The target is a cysteine-rich CPCC domain-containing protein from Enterobacterales. Its site combines a short helix, strands and loops, and is approached here by a three-helix minibinder of 75 residues.

Target sequence: MIEKRSCLLPLEVGCAACHYLVFKDKKESFFEICPVCGWQNDGTKGNEYSGCNHSSMNDYRQTEDFEKNCLANSTFYIKSP

Starting binder: NIIIYYIYQFLYLYEIAKKLGPEGRDAFEKMVEAMMKAIEKVLEEEEGEEAEEKIAEIMELYLKKFLRHLKRELN

Predicted starting complex, target first:
């Protein structure tokens, strides 16, 4: 088994919505869709409506889709403390 | 010039974003804001042809991010 890819960098930046560590750094996170929960990290906060996501973050985190996406896609990601 | 090529691509994408209404314009503006921040960091540290190459790479990255956004929206 290849224990790890020799050129992979650690994922150190979390998605604002689900807090899984999915981005290499803050530059990569800008305007990027989280591979775990599907939230597009466009800089909107909490209850602020996001045009990109058609929802506020807080509302999205309450949806069945959010829960299903996290369960389906988080297996190999670490959640931020 | 490769940067001019990307500028025309973004002008075209803006026209598409406007047709999606206020949410589309908001998405485009947020993408541009993020891209400009990344470009500003390059310009703080680099000049000339090296800066131009890194800026073109950033513009290509953000073009791809926005095209993925549009694919999701128009799907």

The site offers an aromatic patch at Phe30 and Phe31, a charged stretch of Lys27, Glu28 and Glu32, the strand residues Ile33 and Gln40, and a loop running through Tyr49 to His54. The binder faces it with its second and third helices. Every structure and binding change described here is a computer prediction, and none has been measured. Each mutant is made from, and compared with, the best binder so far, called the working design.

Should lysine in place of the binder's Arg68 go into the next round? Yes; it is predicted to boost binding, and it is kept. This third-helix position holds its salt bridge to the target's Glu32 and now also rests against the neighboring Ile33. Lysine's flexible hydrocarbon stem may supply packing without sacrificing the charge.

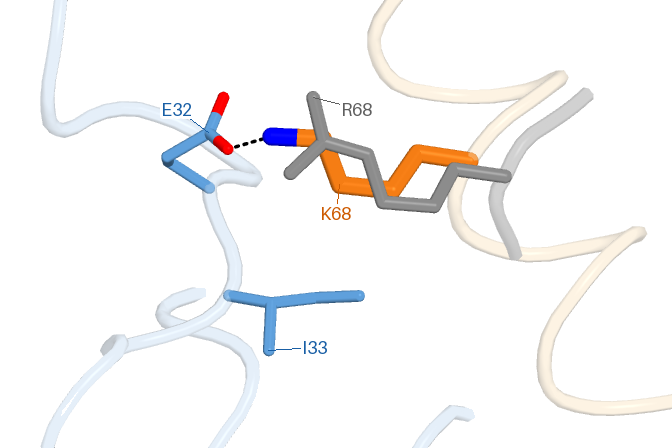
Lysine in place of Arg68 beside target Glu32 and Ile33, with the old side chain gray, the new one orange and target residues blue. Throughout, dashed lines are the polar contacts of just the one model drawn; the discussion ignores those that don't recur across predictions.

Does a mutant with methionine in place of Leu61 and arginine in place of Lys64 bind better or worse? Better; predicted binding improves, and both third-helix replacements stay. Met61 settles against the target's Lys27, which leucine only grazes. Arg64 forms salt bridges with target Glu28 and Glu32, where lysine has no lasting partner. Either or both could account for the gain.

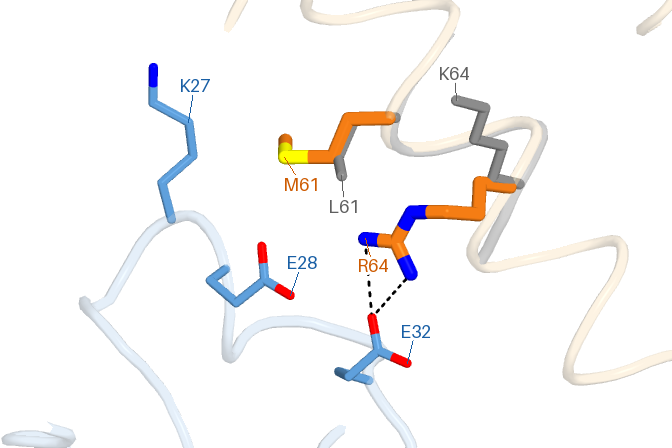
Methionine in place of Leu61 and arginine in place of Lys64, with target Lys27, Glu28 and Glu32.

Is the version with methionine in place of Lys30 a better binder? Yes, it is modelled as the better one and becomes the working design. This second-helix position trades a salt bridge with target Asp42 for contact with target Phe30 and Phe31, suggesting that covering the rings is worth more. The binder's Lys65 also exchanges its bridge to target Glu32 for a hydrogen bond to the backbone of target Lys27.

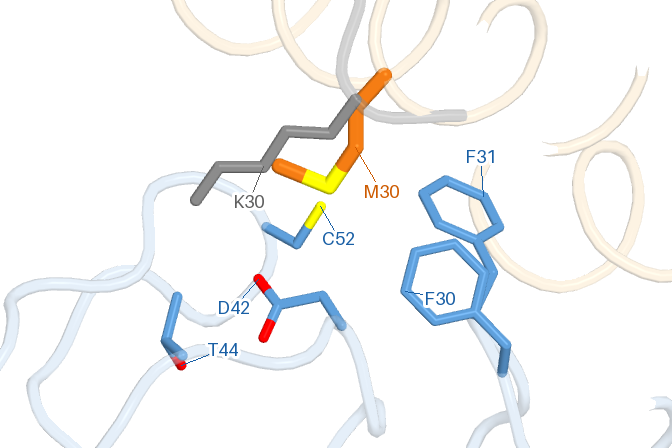
Methionine in place of Lys30, with target Phe30, Phe31 and Asp42.

Should glutamate in place of Gly24 be carried forward? No; it is predicted to undermine binding severely. Glycine has no stable contact from this second-helix position, glutamate only brushes target His54, and the binder's Tyr62 gains contact with target Phe30. These changes do not explain the loss, although the added negative charge may be unwelcome.

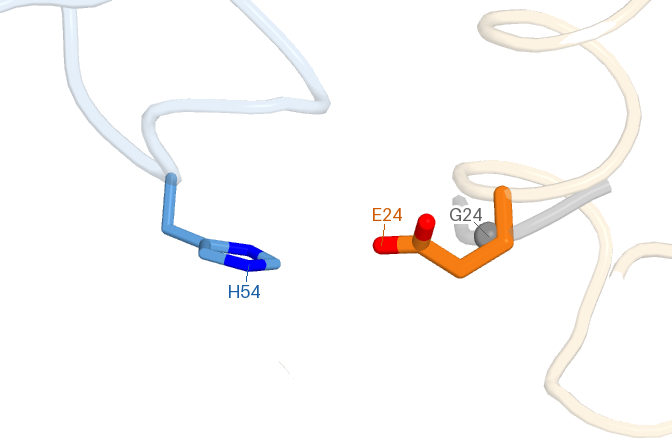
Glutamate in place of Gly24, with target His54.

If you order the mutant with methionine in place of His69, should you expect it to hold the target more or less tightly than the working design? Much less tightly, by prediction, so histidine stays. From the third helix, it hydrogen-bonds to target Gln40 and lies against both that residue and target Cys52. The mutant cannot be placed reliably on the target, perhaps because methionine offers neither the ring shape nor the polar nitrogens.

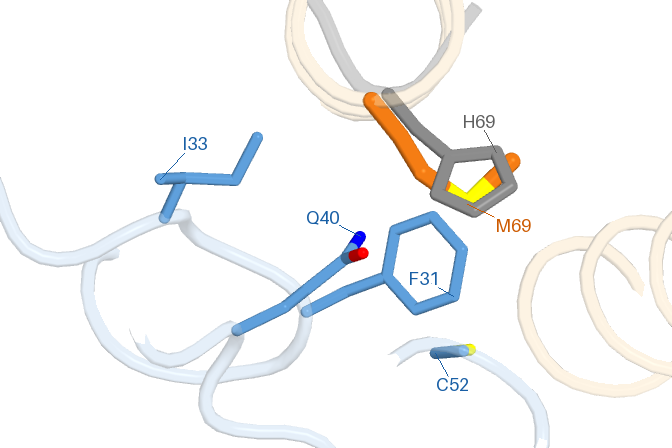
Methionine in place of His69, laid onto the earlier design's pose, with target Phe31, Gln40 and Cys52.

Do tyrosine in place of Glu23 and leucine in place of Glu73 make a better binder? No, the computed result is a far poorer one, and both are dropped. Glu23, in the second helix, hydrogen-bonds to target Tyr49 and His54, while Glu73, in the third, bonds to the same histidine. The mutant's placement is uncertain. Losing these polar links may matter, but neither replacement can be blamed separately.

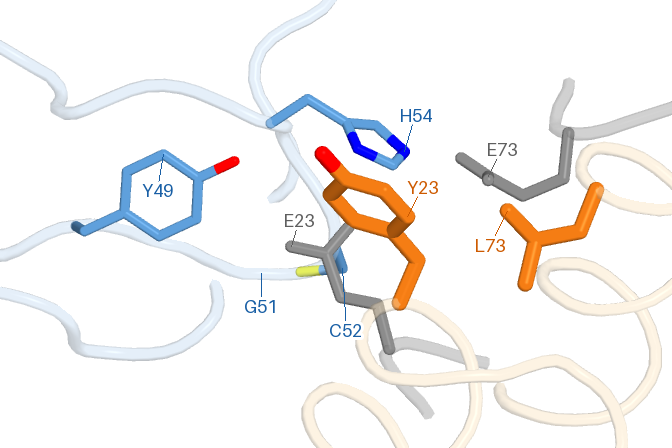
Tyrosine in place of Glu23 and leucine in place of Glu73, with target Tyr49, Gly51 and His54.

Does methionine in place of Tyr8 belong in the next round? It is optional; predicted binding seems unaffected, and the working design keeps tyrosine. Neither side chain engages the target consistently from this first-helix position.

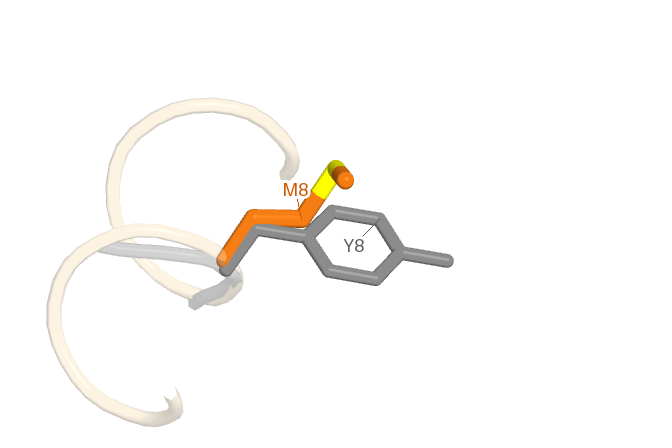
Methionine in place of Tyr8, with no target residue close enough to draw.

Suppose you order glutamate in place of Lys54 and glutamine in place of Asn75: should you expect better or worse binding? Better; modelled binding improves, and both are kept. Position 54 lies in the third helix and position 75 in the terminal loop. Neither has a lasting hold on the target before or after, so the contacts leave this gain unexplained.

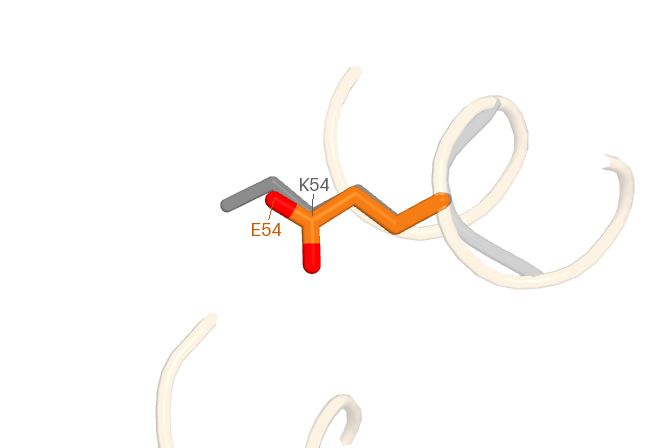
Glutamate in place of Lys54, with no target residue near enough to show.

Is the mutant with lysine in place of Ala34 better than the working design? No, it is predicted to be a far poorer binder, and alanine stays. Both side chains meet target Phe30 from the second helix. Elsewhere, binder Lys65 shifts from target Glu28 toward Glu32, and binder His69 gains contact with target Phe31. A long, charged side chain probably fits badly beside the aromatic patch.

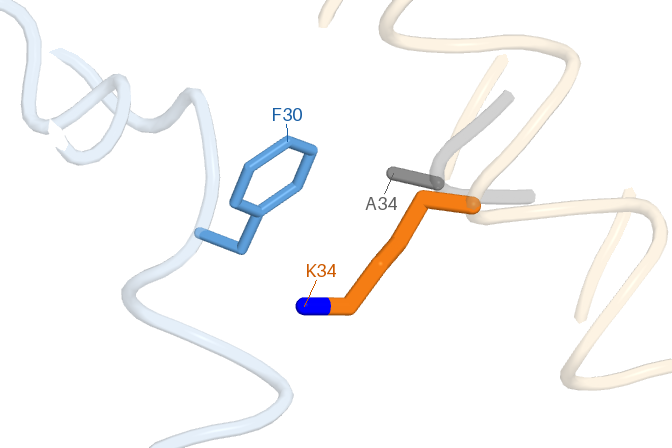
Lysine in place of Ala34, with target Phe30.

Should glutamine in place of Gly24 and isoleucine in place of Ala27 go forward? Yes; together they are predicted to boost binding, and both join the working design. Alanine only skims target Phe31 and Cys52, whereas Ile27 reaches from the second helix to nestle against both and against target Gly51. Gln24 finds no regular partner, so isoleucine is the likelier contributor, though this is unproven.

Elsewhere, binder His69 meets target Phe31 and binder Arg72 hydrogen-bonds to target Asn53. The gain comes even though binder Glu23 loses its hydrogen bonds and binder Met30 leaves target Asp42.

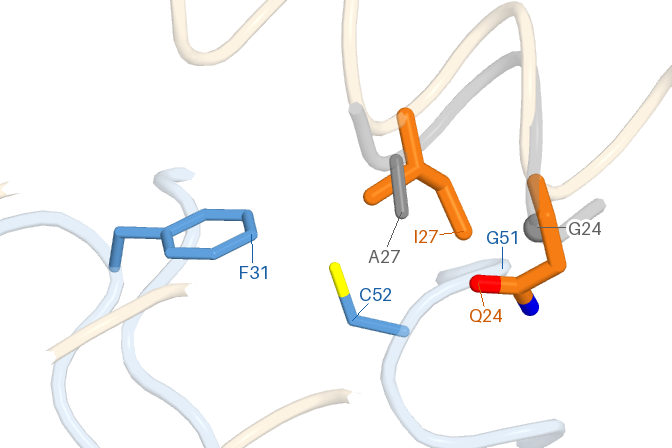
Glutamine in place of Gly24 and isoleucine in place of Ala27, with target Phe31, Gly51 and Cys52.

With aspartate in place of Glu23 and lysine in place of Met31, does the mutant bind more strongly or more weakly? More weakly; predicted binding drops steeply, and neither is kept. Asp23 loses glutamate's faint contact with the target loop. Lys31, also in the second helix, still touches target Phe31 and adds a hydrogen bond to target Gln40. However, binder Ile27, Met30 and Tyr62 each lose contact with a ring of the patch. A charge there may disturb the packing, though the replacements are not tested apart.

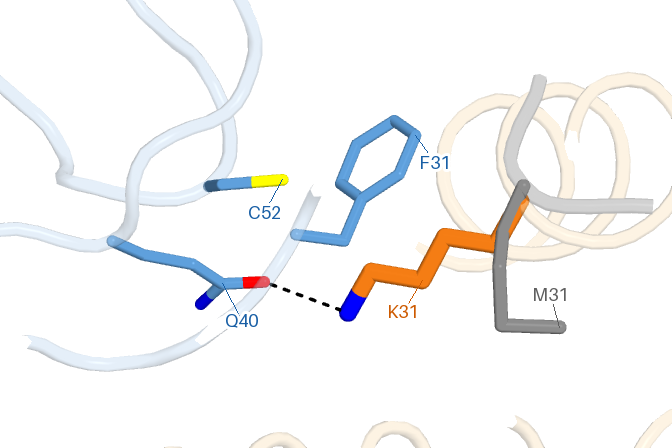
Lysine in place of Met31, with target Phe31, Gln40 and Cys52.

Does threonine in place of Ile27 give a better binder? No, it gives a much poorer one in the model, so isoleucine remains. Threonine keeps contact with target Phe31 but loses Gly51 and Cys52, while binder Met30 regains target Asp42. The smaller, more polar side chain seems unable to span the gap between ring and loop.

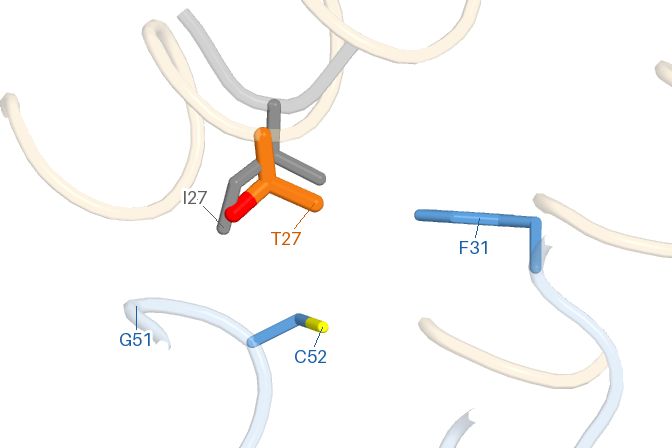
Threonine in place of Ile27, with target Phe31, Gly51 and Cys52.

Should the next round include histidine in place of Lys68 and serine in place of Glu73? No; the pair is expected to undermine binding badly, and no dependable bound arrangement emerges. Mostly neutral histidine would struggle to keep lysine's salt bridge to target Glu32, and serine may be too short to bond to target His54 as glutamate does. Either loss could be responsible.

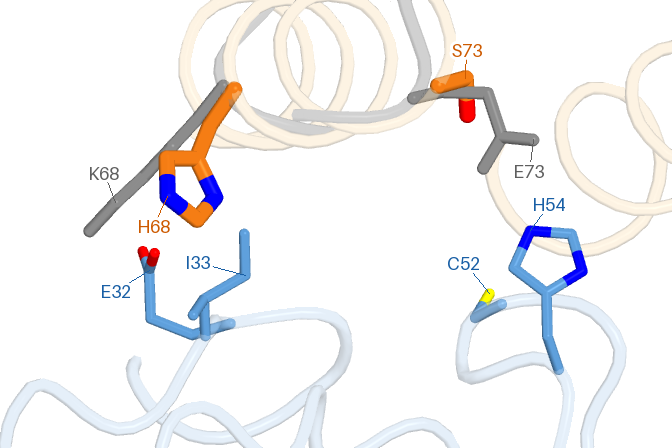
Histidine in place of Lys68 and serine in place of Glu73, laid onto the earlier design's pose, with target Glu32, Ile33 and His54.

Does the mutant with arginine in place of Phe66 bind better or worse? Worse; computed binding falls sharply, and phenylalanine is retained. Its ring sits against target Phe31 from the third helix, whereas arginine makes no sustained contact. Binder Lys65 also loses its bond to the backbone of target Lys27. The aromatic pairing appears to be something a charged group cannot replace.

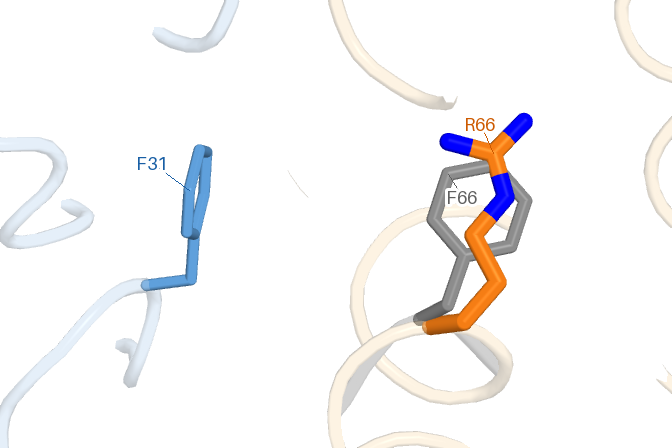
Arginine in place of Phe66, with target Phe31.

Is the binder better with phenylalanine in place of Tyr62 and lysine in place of Arg64? No, it is predicted to be far poorer, and both are set aside. Phe62, in the third helix, preserves tyrosine's contact with target Phe30, but Lys64 gives up the bridges to target Glu28 and Glu32. Binder Lys65 picks up Glu32 and releases the backbone of target Lys27. Losing arginine's broad charged group is a plausible cause, but tyrosine's hydroxyl may matter too.

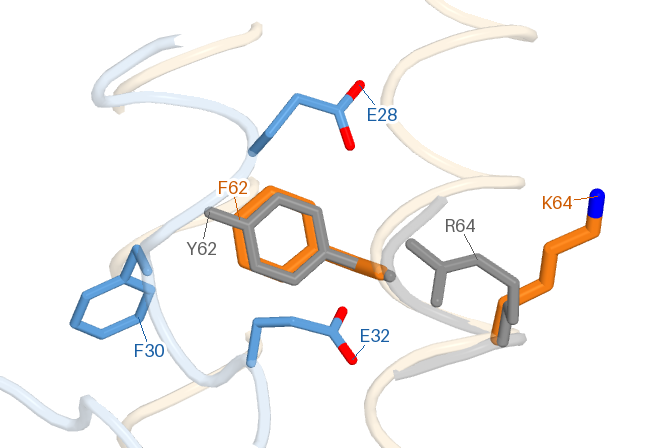
Phenylalanine in place of Tyr62 and lysine in place of Arg64, with target Glu28, Phe30 and Glu32.

Is methionine in place of Ile4 worth taking forward? It is optional; modelled binding is about the same, and isoleucine stays. This first-helix position has no persistent contact with the target in either form.

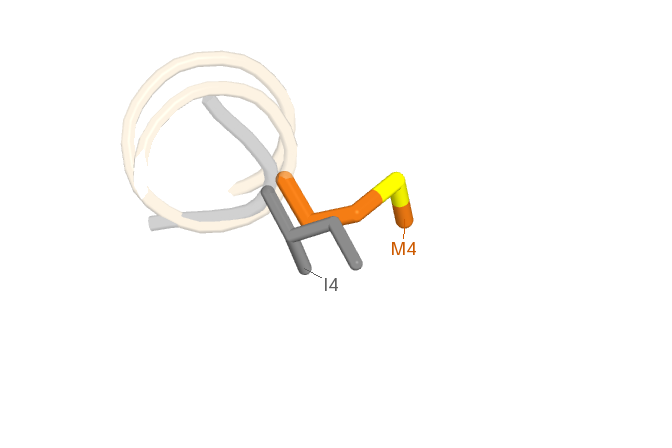
Methionine in place of Ile4, with no target residue close enough to draw.

Would a mutant with phenylalanine in place of Ile27 bind better or worse? Worse; predicted binding drops a long way, and the working design stands. The ring keeps target Phe31 and Cys52 but trades Gly51 for Gln40. Binder Met30 and Tyr62 both come away from target Phe30, and binder Lys65 again swaps its bond to target Lys27 for a bridge to Glu32. The extra bulk may pry neighboring contacts apart.

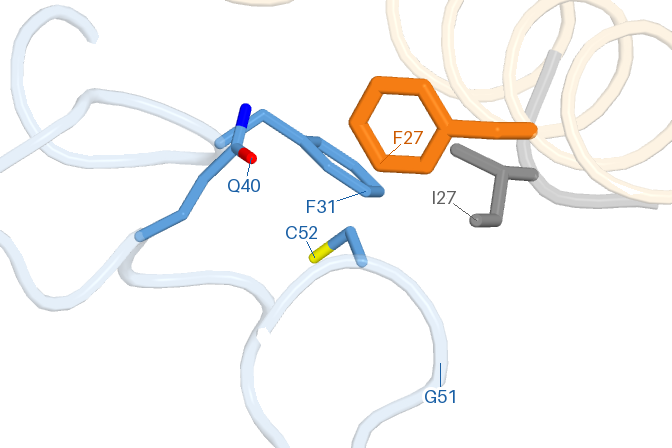
Phenylalanine in place of Ile27, with target Phe31, Gln40, Gly51 and Cys52.

Is the version with serine in place of His69 the better binder? No, it is computed to be much poorer and is not kept. Serine still hydrogen-bonds to target Gln40 but loses histidine's packing against target Phe31, Gln40 and Cys52. Binder Phe66 also parts from Phe31, and binder Lys65 makes the same swap as before. Together with the methionine result, this suggests that the position needs ring packing as well as a hydrogen bond.

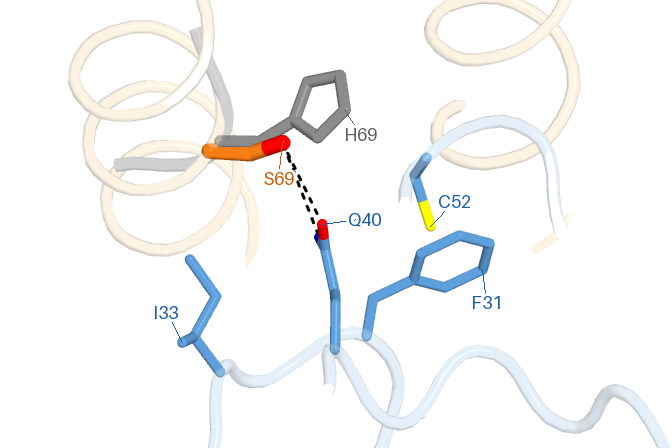
Serine in place of His69, with target Phe31, Gln40 and Cys52.

The best design overall carries the replacements Gln24, Ile27, Met30, Glu54, Met61, Arg64, Lys68 and Gln75. It is predicted to bind far better than the starting binder, and its interface is modelled with confidence.

Final binder: NIIIYYIYQFLYLYEIAKKLGPEQRDIFEMMVEAMMKAIEKVLEEEEGEEAEEEIAEIMEMYLRKFLKHLKRELQ

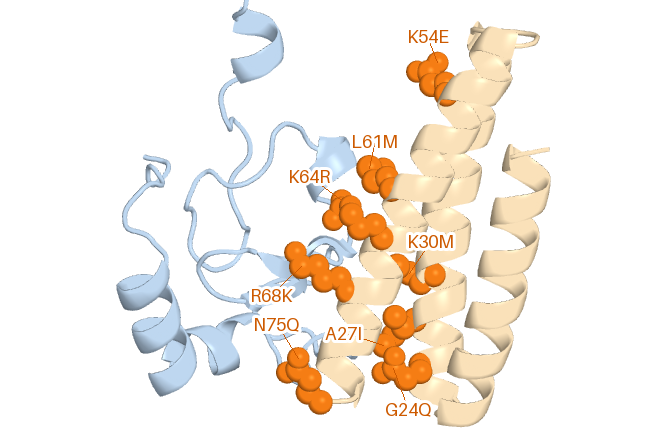
The whole final complex, with the target pale blue, the binder pale orange and side chains that differ from the start as orange spheres.

For this target, the predictions favor a close-fitting, uncharged cover over its Phe30 and Phe31. The binder supplies this with Ile27, Met30, Met31 and a small Ala34 on the second helix, and aromatic Tyr62 and Phe66 on the third. Position 27 does best with a medium-sized, branched, nonpolar side chain that also reaches target Gly51 and Cys52.

Around that core, they favor binder Met61 against target Lys27, Arg64 and Lys68 facing the target's glutamates, and His69 both packing and bonding at target Gln40. Binder Lys65 and Arg72, never varied here, hydrogen-bond to the target backbone, while binder Glu73, changed only in pairs, bonds to target His54.

The predictions argue against positive charges at binder positions 34 and 66, and probably 31, against glutamate at 24, and against threonine or phenylalanine at 27. They also discourage giving up packing on the aromatic patch for the sake of an extra hydrogen bond or salt bridge.